The target is the outer membrane lipoprotein Blc from Alphaproteobacteria.

Target sequence: MKQSTAIKIATGVAAAAIGGLFLYSRATRPPVINPKVPQPARPVDLARYTGLWYELARHENRFQKNMDAVTAEYTLDPGGKVSIVNSGLCAGETERDVAEGHAIVADTQTGAKLKVSFFGPLYTGDYWVLDHGENYDWSIVGEPSGRYLWLLSRDPHPAADHLQMLFQRIESLGYDRWALRITQQSPIE

Starting minibinder: QKFSDEEKQELFEEIIEKIEEAVEEGAEDADEGELEFTVDFDDDLREVAKFAIEEMEKAIEGKKVTKAMAEAKKDFIELLKKILQ

The two are predicted to dock like this:
Amino acid sequence: MKQSTAIKIATGVAAAAIGGLFLYSRATRPPVINPKVPQPARPVDLARYTGLWYELARHENRFQKNMDAVTAEYTLDPGGKVSIVNSGLCAGETERDVAEGHAIVADTQTGAKLKVSFFGPLYTGDYWVLDHGENYDWSIVGEPSGRYLWLLSRDPHPAADHLQMLFQRIESLGYDRWALRITQQSPIE
Amino acid sequence: QKFSDEEKQELFEEIIEKIEEAVEEGAEDADEGELEFTVDFDDDLREVAKFAIEEMEKAIEGKKVTKAMAEAKKDFIELLKKILQ
């Protein structure tokens, strides 16, 4: 049986009303930087995609604002799910902030489109590997809205020419490279 | 028990879509300082909303999400609770 519920939310400066953060989240989405996100360029072998990734750049978003030393670690679980540990360090903090989540394959033909969740078994995020290196040394991750992008690498400090090639690839996928924030990484060791 | 993991996911996506559509429609008619919208959940959506609240609260209490993620979800949890009352 359907039950209709009327909700009222104050829209003033003091967003104290129930549901105000939901509207705030919608109003604070990053702008679209690619209006036509391409399909993934190549399939993904999840077993090779696992392990530690360093974020080299991102389109800044409210969940990672001013966060550096960002890593993502993926583990392929029995049954085909992916366990995720994301970590980073916000400016002025001395301890890393950590999120644990899961991903499942949404596109069984390519393995390049995943759904992600950080709040139990319910999946709310799209994770598209738009392209990656043949040796799984880098990955460009987006999602269908064109508002989010991450550049990931096995090497936290790639050579400048390699990094330039990666940004050229990002541009060729339709993204504005100048909209990306460079993520600072700690020295290895 | 009542729903498979896949069925829960489909219903949860429907919950999100219904809220987003209702908020968008309400925003078109919003008065100064007030947003009003209506959401219609059937019994299946209400059951999955309760499950979602429980799982989100467990993740926050267990510190399995960042501080920013926890803050972003508190209002969503409160919204779902209001819809279910």

Every structure and binding effect described here was computed, not measured.

Round 1 tried E20K. Compared with the starting design, the first parent, this binder showed a large loss of predicted affinity. Glu20, on the binder's first helix, had rested against the target's Phe22, but with lysine there, no reliable binding arrangement emerged. The target's Arg26 lay nearby, so reversing the charge may have introduced repulsion.

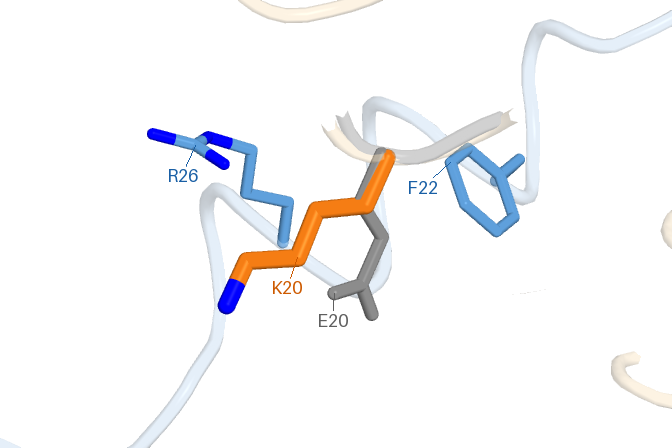
E20K laid onto the parent's pose near target Phe22 and Arg26, with the old side chain gray, the new one orange and target residues blue. Each close-up shows one of several predicted models, with close polar atoms joined by dashes; some don't hold up in repeat predictions, and the text doesn't count them.

Introduced in round 2, K73R left the predicted affinity about the same, and the parent stayed. Lysine and arginine at this spot on the binder's third helix both leaned on the target's Phe119. Each offers a long, positively charged side chain, which probably made them interchangeable.

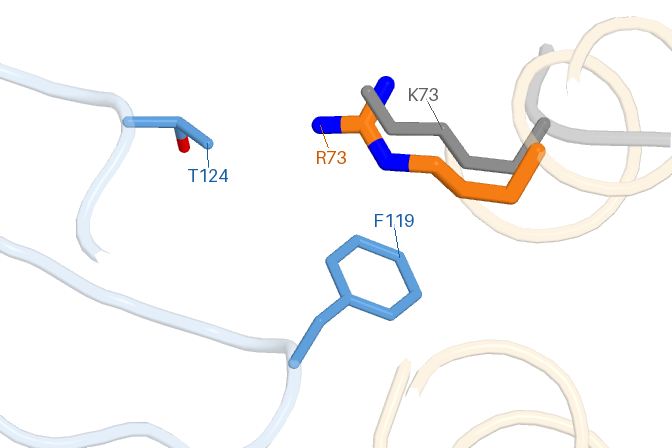
K73R with target Phe119 and Thr124.

Round 3 brought E71H, which badly hurt predicted binding. Glu71, also on the binder's third helix, had no consistent contact with the target, yet the histidine variant could not be placed with confidence. The contacts did not explain the loss.

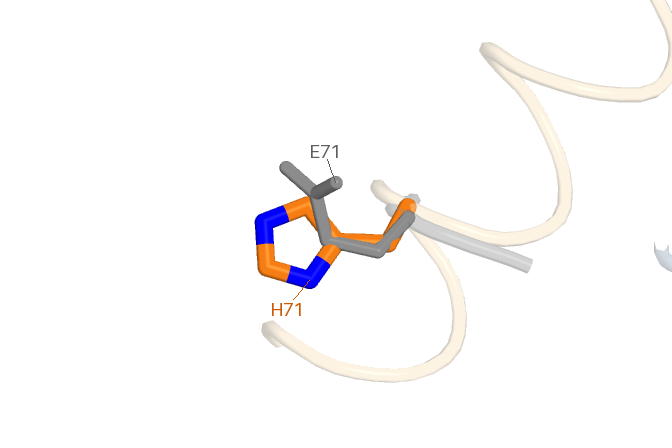
E71H, with no target residue close enough to be drawn.

For the I19V variant in round 4, predicted affinity improved. Ile19 on the binder's first helix had lacked a steady partner, whereas the smaller valine settled against the target's Phe22. Elsewhere, binder Leu79 lost touch with target Ile7. Trimming the side chain while keeping it hydrophobic may have made room for the aromatic ring. This variant became the parent.

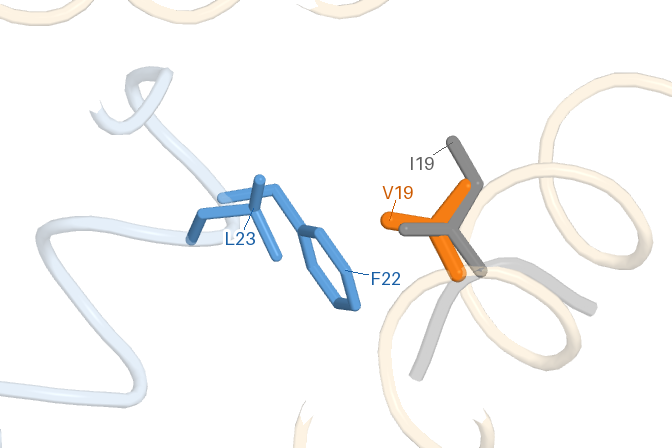
I19V with target Phe22 and Leu23.

Next to that parent, the binder carrying K67R in round 5 showed essentially no change in predicted affinity. Lys67 on the binder's third helix had made a backbone hydrogen bond to target Asp97. Arginine kept it and added salt bridges to target Glu93 and Asp97, while packing was lost between binder Glu20 and target Arg26, and between binder Thr66 and target Ala99. Gains and losses may have cancelled, and the swap was not kept.

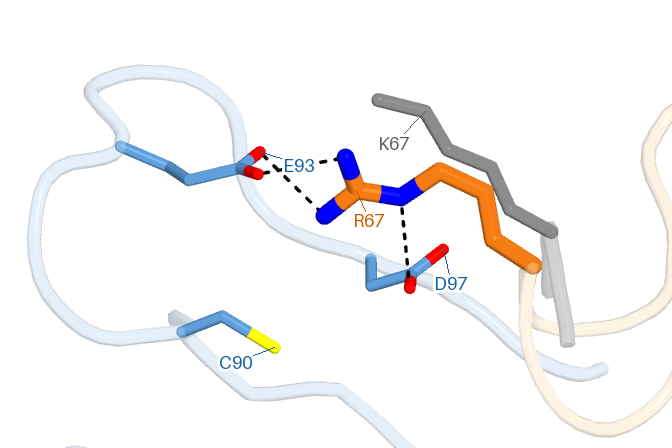
K67R with target Cys90, Glu93 and Asp97.

Introduced together in round 6, T66P and M69L weakened the predicted affinity. The binder's loop residue Thr66 had lain along target Asp97, Val98 and Ala99, bonding backbone to backbone with Val98. Met69, on its third helix, had nestled against target Ala99 and Phe118. The variant found no convincing position on the target. Proline lacks a backbone amide hydrogen and could have disrupted the pairing, though the shorter, branched leucine may also have fitted poorly.

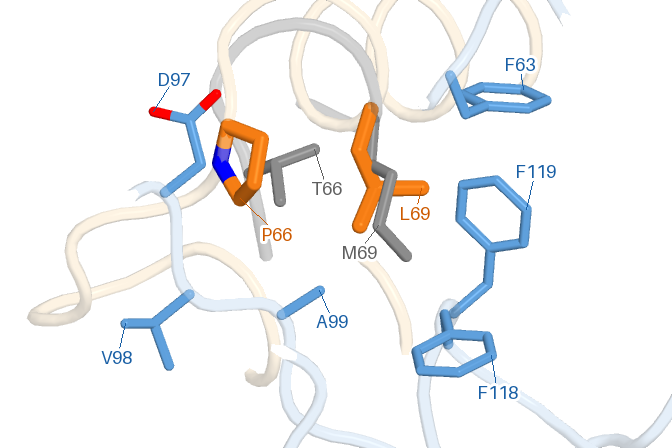
T66P and M69L with target Phe63, Asp97, Val98, Ala99, Phe118 and Phe119.

Round 7 turned to F41M and M56G. The pair hurt predicted binding. Position 41 on the binder's strand kept its backbone hydrogen bond to target Gln3. On the second helix, binder Met56 had pressed against target Phe119, which glycine hardly reached, and several neighboring contacts shifted. Glycine removes hydrophobic bulk and tends to destabilize helices, making it a plausible cause, but neither swap was tested alone.

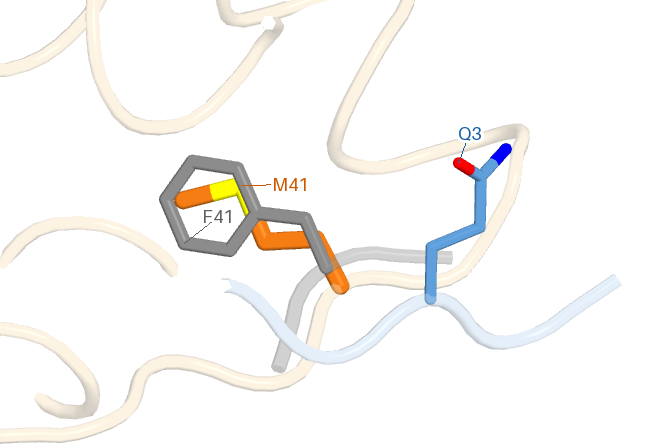
F41M with target Gln3.

For round 8's variant, T38I with L79I, predicted affinity declined. Thr38 on the binder's strand had only grazed target Ser4, Thr5 and Ala6, and isoleucine made firmer contact with Ala6. On the third helix, binder position 79 traded target Leu23 for target Ile9. Isoleucine is less comfortable in a helix than leucine, which may have mattered, but the two effects could not be separated.

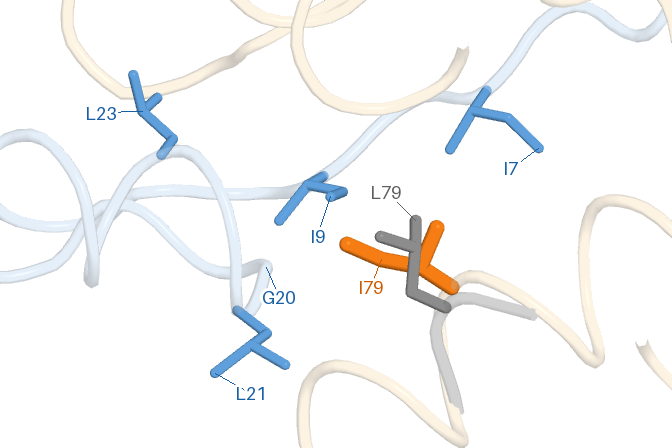
L79I with target Ile7, Ile9, Gly20, Leu21 and Leu23.

Relative to the parent, the binder carrying T38Y and F51S in round 9 showed a steep drop in predicted affinity. Binder Thr38 had sat lightly on the target strand, while Phe51 on the second helix had covered target Pro121 and Leu122. After the swaps, the model gave no dependable complex. A small, polar serine could have left that hydrophobic patch exposed, and tyrosine might have crowded the strand.

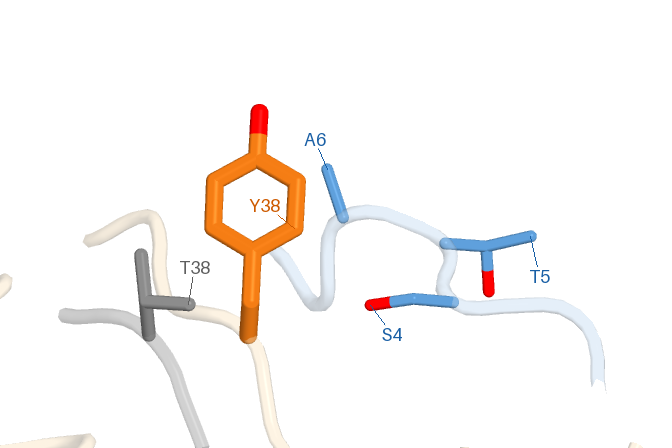
T38Y with target Ser4, Thr5 and Ala6.

Placed in the binder's strand in round 10, E34S roughly conserved the predicted affinity. Glu34 had formed a salt bridge with target Lys8. Serine simply lay against that lysine and preserved the backbone hydrogen bond to target Thr11, suggesting that this particular charge pair was dispensable. The parent remained the I19V design.

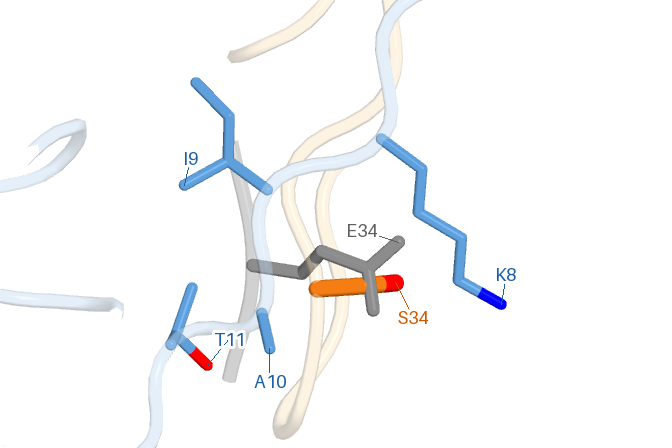
E34S with target Lys8, Ile9, Ala10 and Thr11.

Then came E20A and T38S in round 11. They hurt predicted binding. In this parent, binder Glu20 had packed against target Arg26 and formed a salt bridge with it, whereas alanine merely brushed target Phe22. Serine at binder position 38 made contact with target Ala6. Losing the acid seemed a likely cause, in keeping with round 1, although the serine could have contributed.

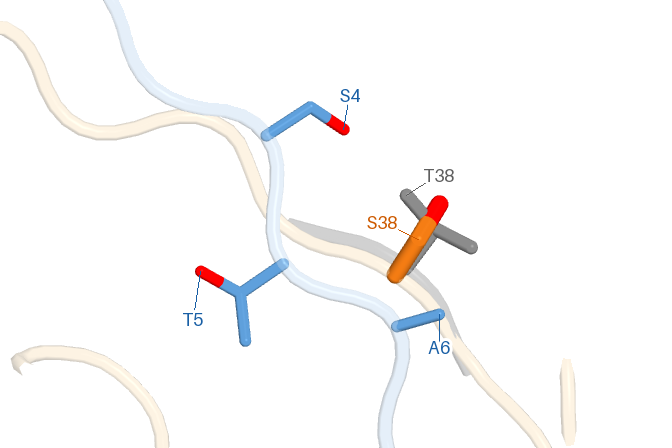
T38S with target Ser4, Thr5 and Ala6.

For the K64N and D75V variant in round 12, predicted affinity fell. Binder loop position 64 retained its backbone pairing with target Glu100. Asp75 on the binder's third helix had skimmed target Ile18 and Gly19, while valine lodged against target Leu21 and Phe22. That added hydrophobic contact did not account for the decline. Possible costs included valine's weak helix preference and the loss of a positive charge near target Glu100.

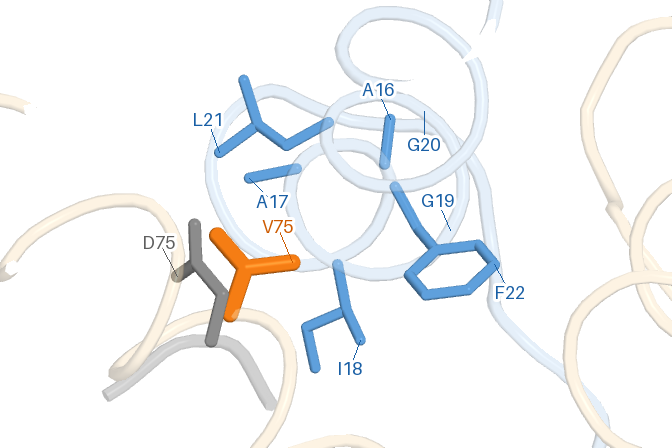
D75V with the target stretch from Ala16 to Phe22.

Compared with the parent, the binder carrying V19I and D75E in round 13 gained predicted affinity. The restored binder Ile19 gave up target Phe22 and only just reached target Leu23. Binder Glu75, unlike the loosely engaged aspartate, formed a salt bridge with target Arg62 and met target Tyr24 through packing and a backbone hydrogen bond. Its extra methylene probably supplied the reach.

Because V19I undid the earlier swap, this was simply the starting design plus D75E, so the glutamate could take credit for the gain over the start. It became the parent.

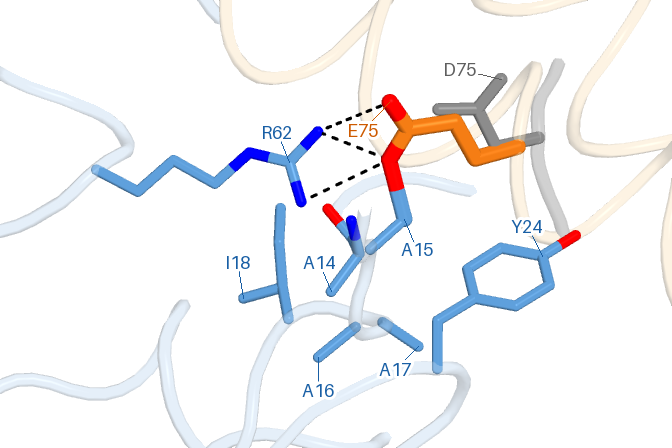
D75E with target Ala14 through Ile18, Tyr24 and Arg62.

Introduced into this new parent in round 14, E20K severely compromised the predicted affinity. Binder Glu20 had made only glancing contact with target Phe22, yet lysine again left the binder without a trustworthy placement. Repulsion from the target's nearby Arg26 and Arg29 would fit both attempts, since charges can act without touching.

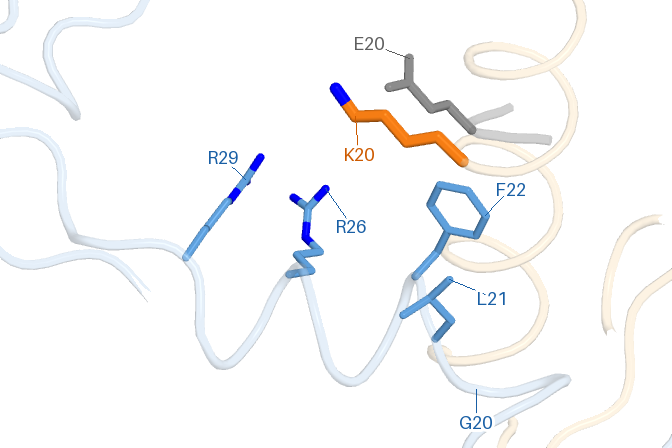
E20K with target Gly20, Leu21, Phe22, Arg26 and Arg29.

Round 15 looked at K73F. It helped predicted binding and was kept. Like lysine and arginine before it, phenylalanine on the binder's third helix sat against target Phe119. Elsewhere, binder Glu55 picked up target Gly120, and binder Glu34 lost its salt bridge to target Lys8. An uncharged aromatic ring probably matched the target's phenylalanine better than either flexible, charged side chain had.

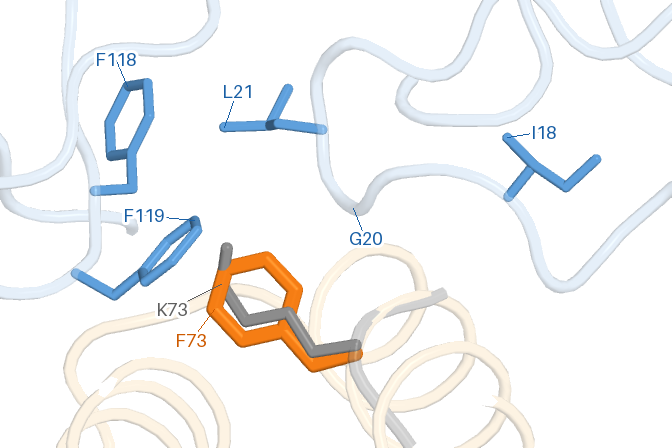
K73F with target Ile18, Gly20, Leu21, Phe118 and Phe119.

The best design overall differed from the start by D75E and K73F. Its predicted binding was far better, and its interface was modelled with confidence.

Final sequence: QKFSDEEKQELFEEIIEKIEEAVEEGAEDADEGELEFTVDFDDDLREVAKFAIEEMEKAIEGKKVTKAMAEAFKEFIELLKKILQ

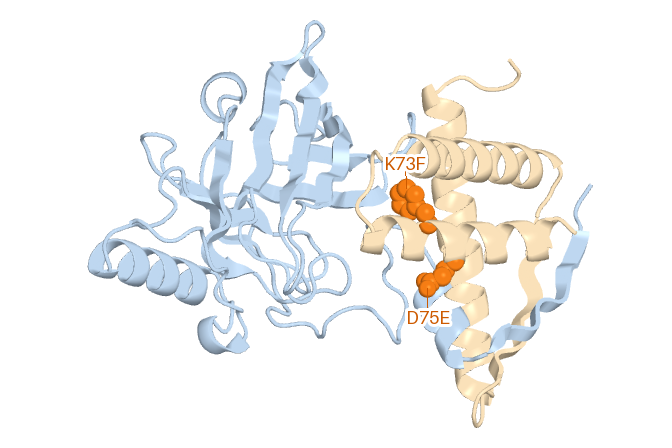
The whole final complex, with the target pale blue, the binder pale orange and the D75E and K73F side chains as orange spheres.

So what did this target want? The predictions favored a binder strand whose backbone, at Leu35, Phe37, Val39 and Phe41, paired with target Ile9, Ile7, Thr5 and Gln3. Binder Lys64 and Thr66 made similar bonds to target Glu100 and Val98. Hydrophobic side chains at binder positions 12, 51, 56, 69 and 73 gathered around the target's Phe118 to Leu122 loop, with an aromatic ring preferred at 73. Glutamate was favored at binder position 75, within reach of target Arg62, and at position 20, near target Arg26.

The predictions argued against lysine at binder position 20 and histidine at 71. Less certainly, since these came in paired swaps, they discouraged proline at 66, valine at 75, shrinking Phe51 or Met56, and replacing Thr38. Extra contacts alone did not ensure better predicted binding: the favored design kept its backbone pairing while offering a ring to the target's Phe119 and a long acidic side chain to its Arg62.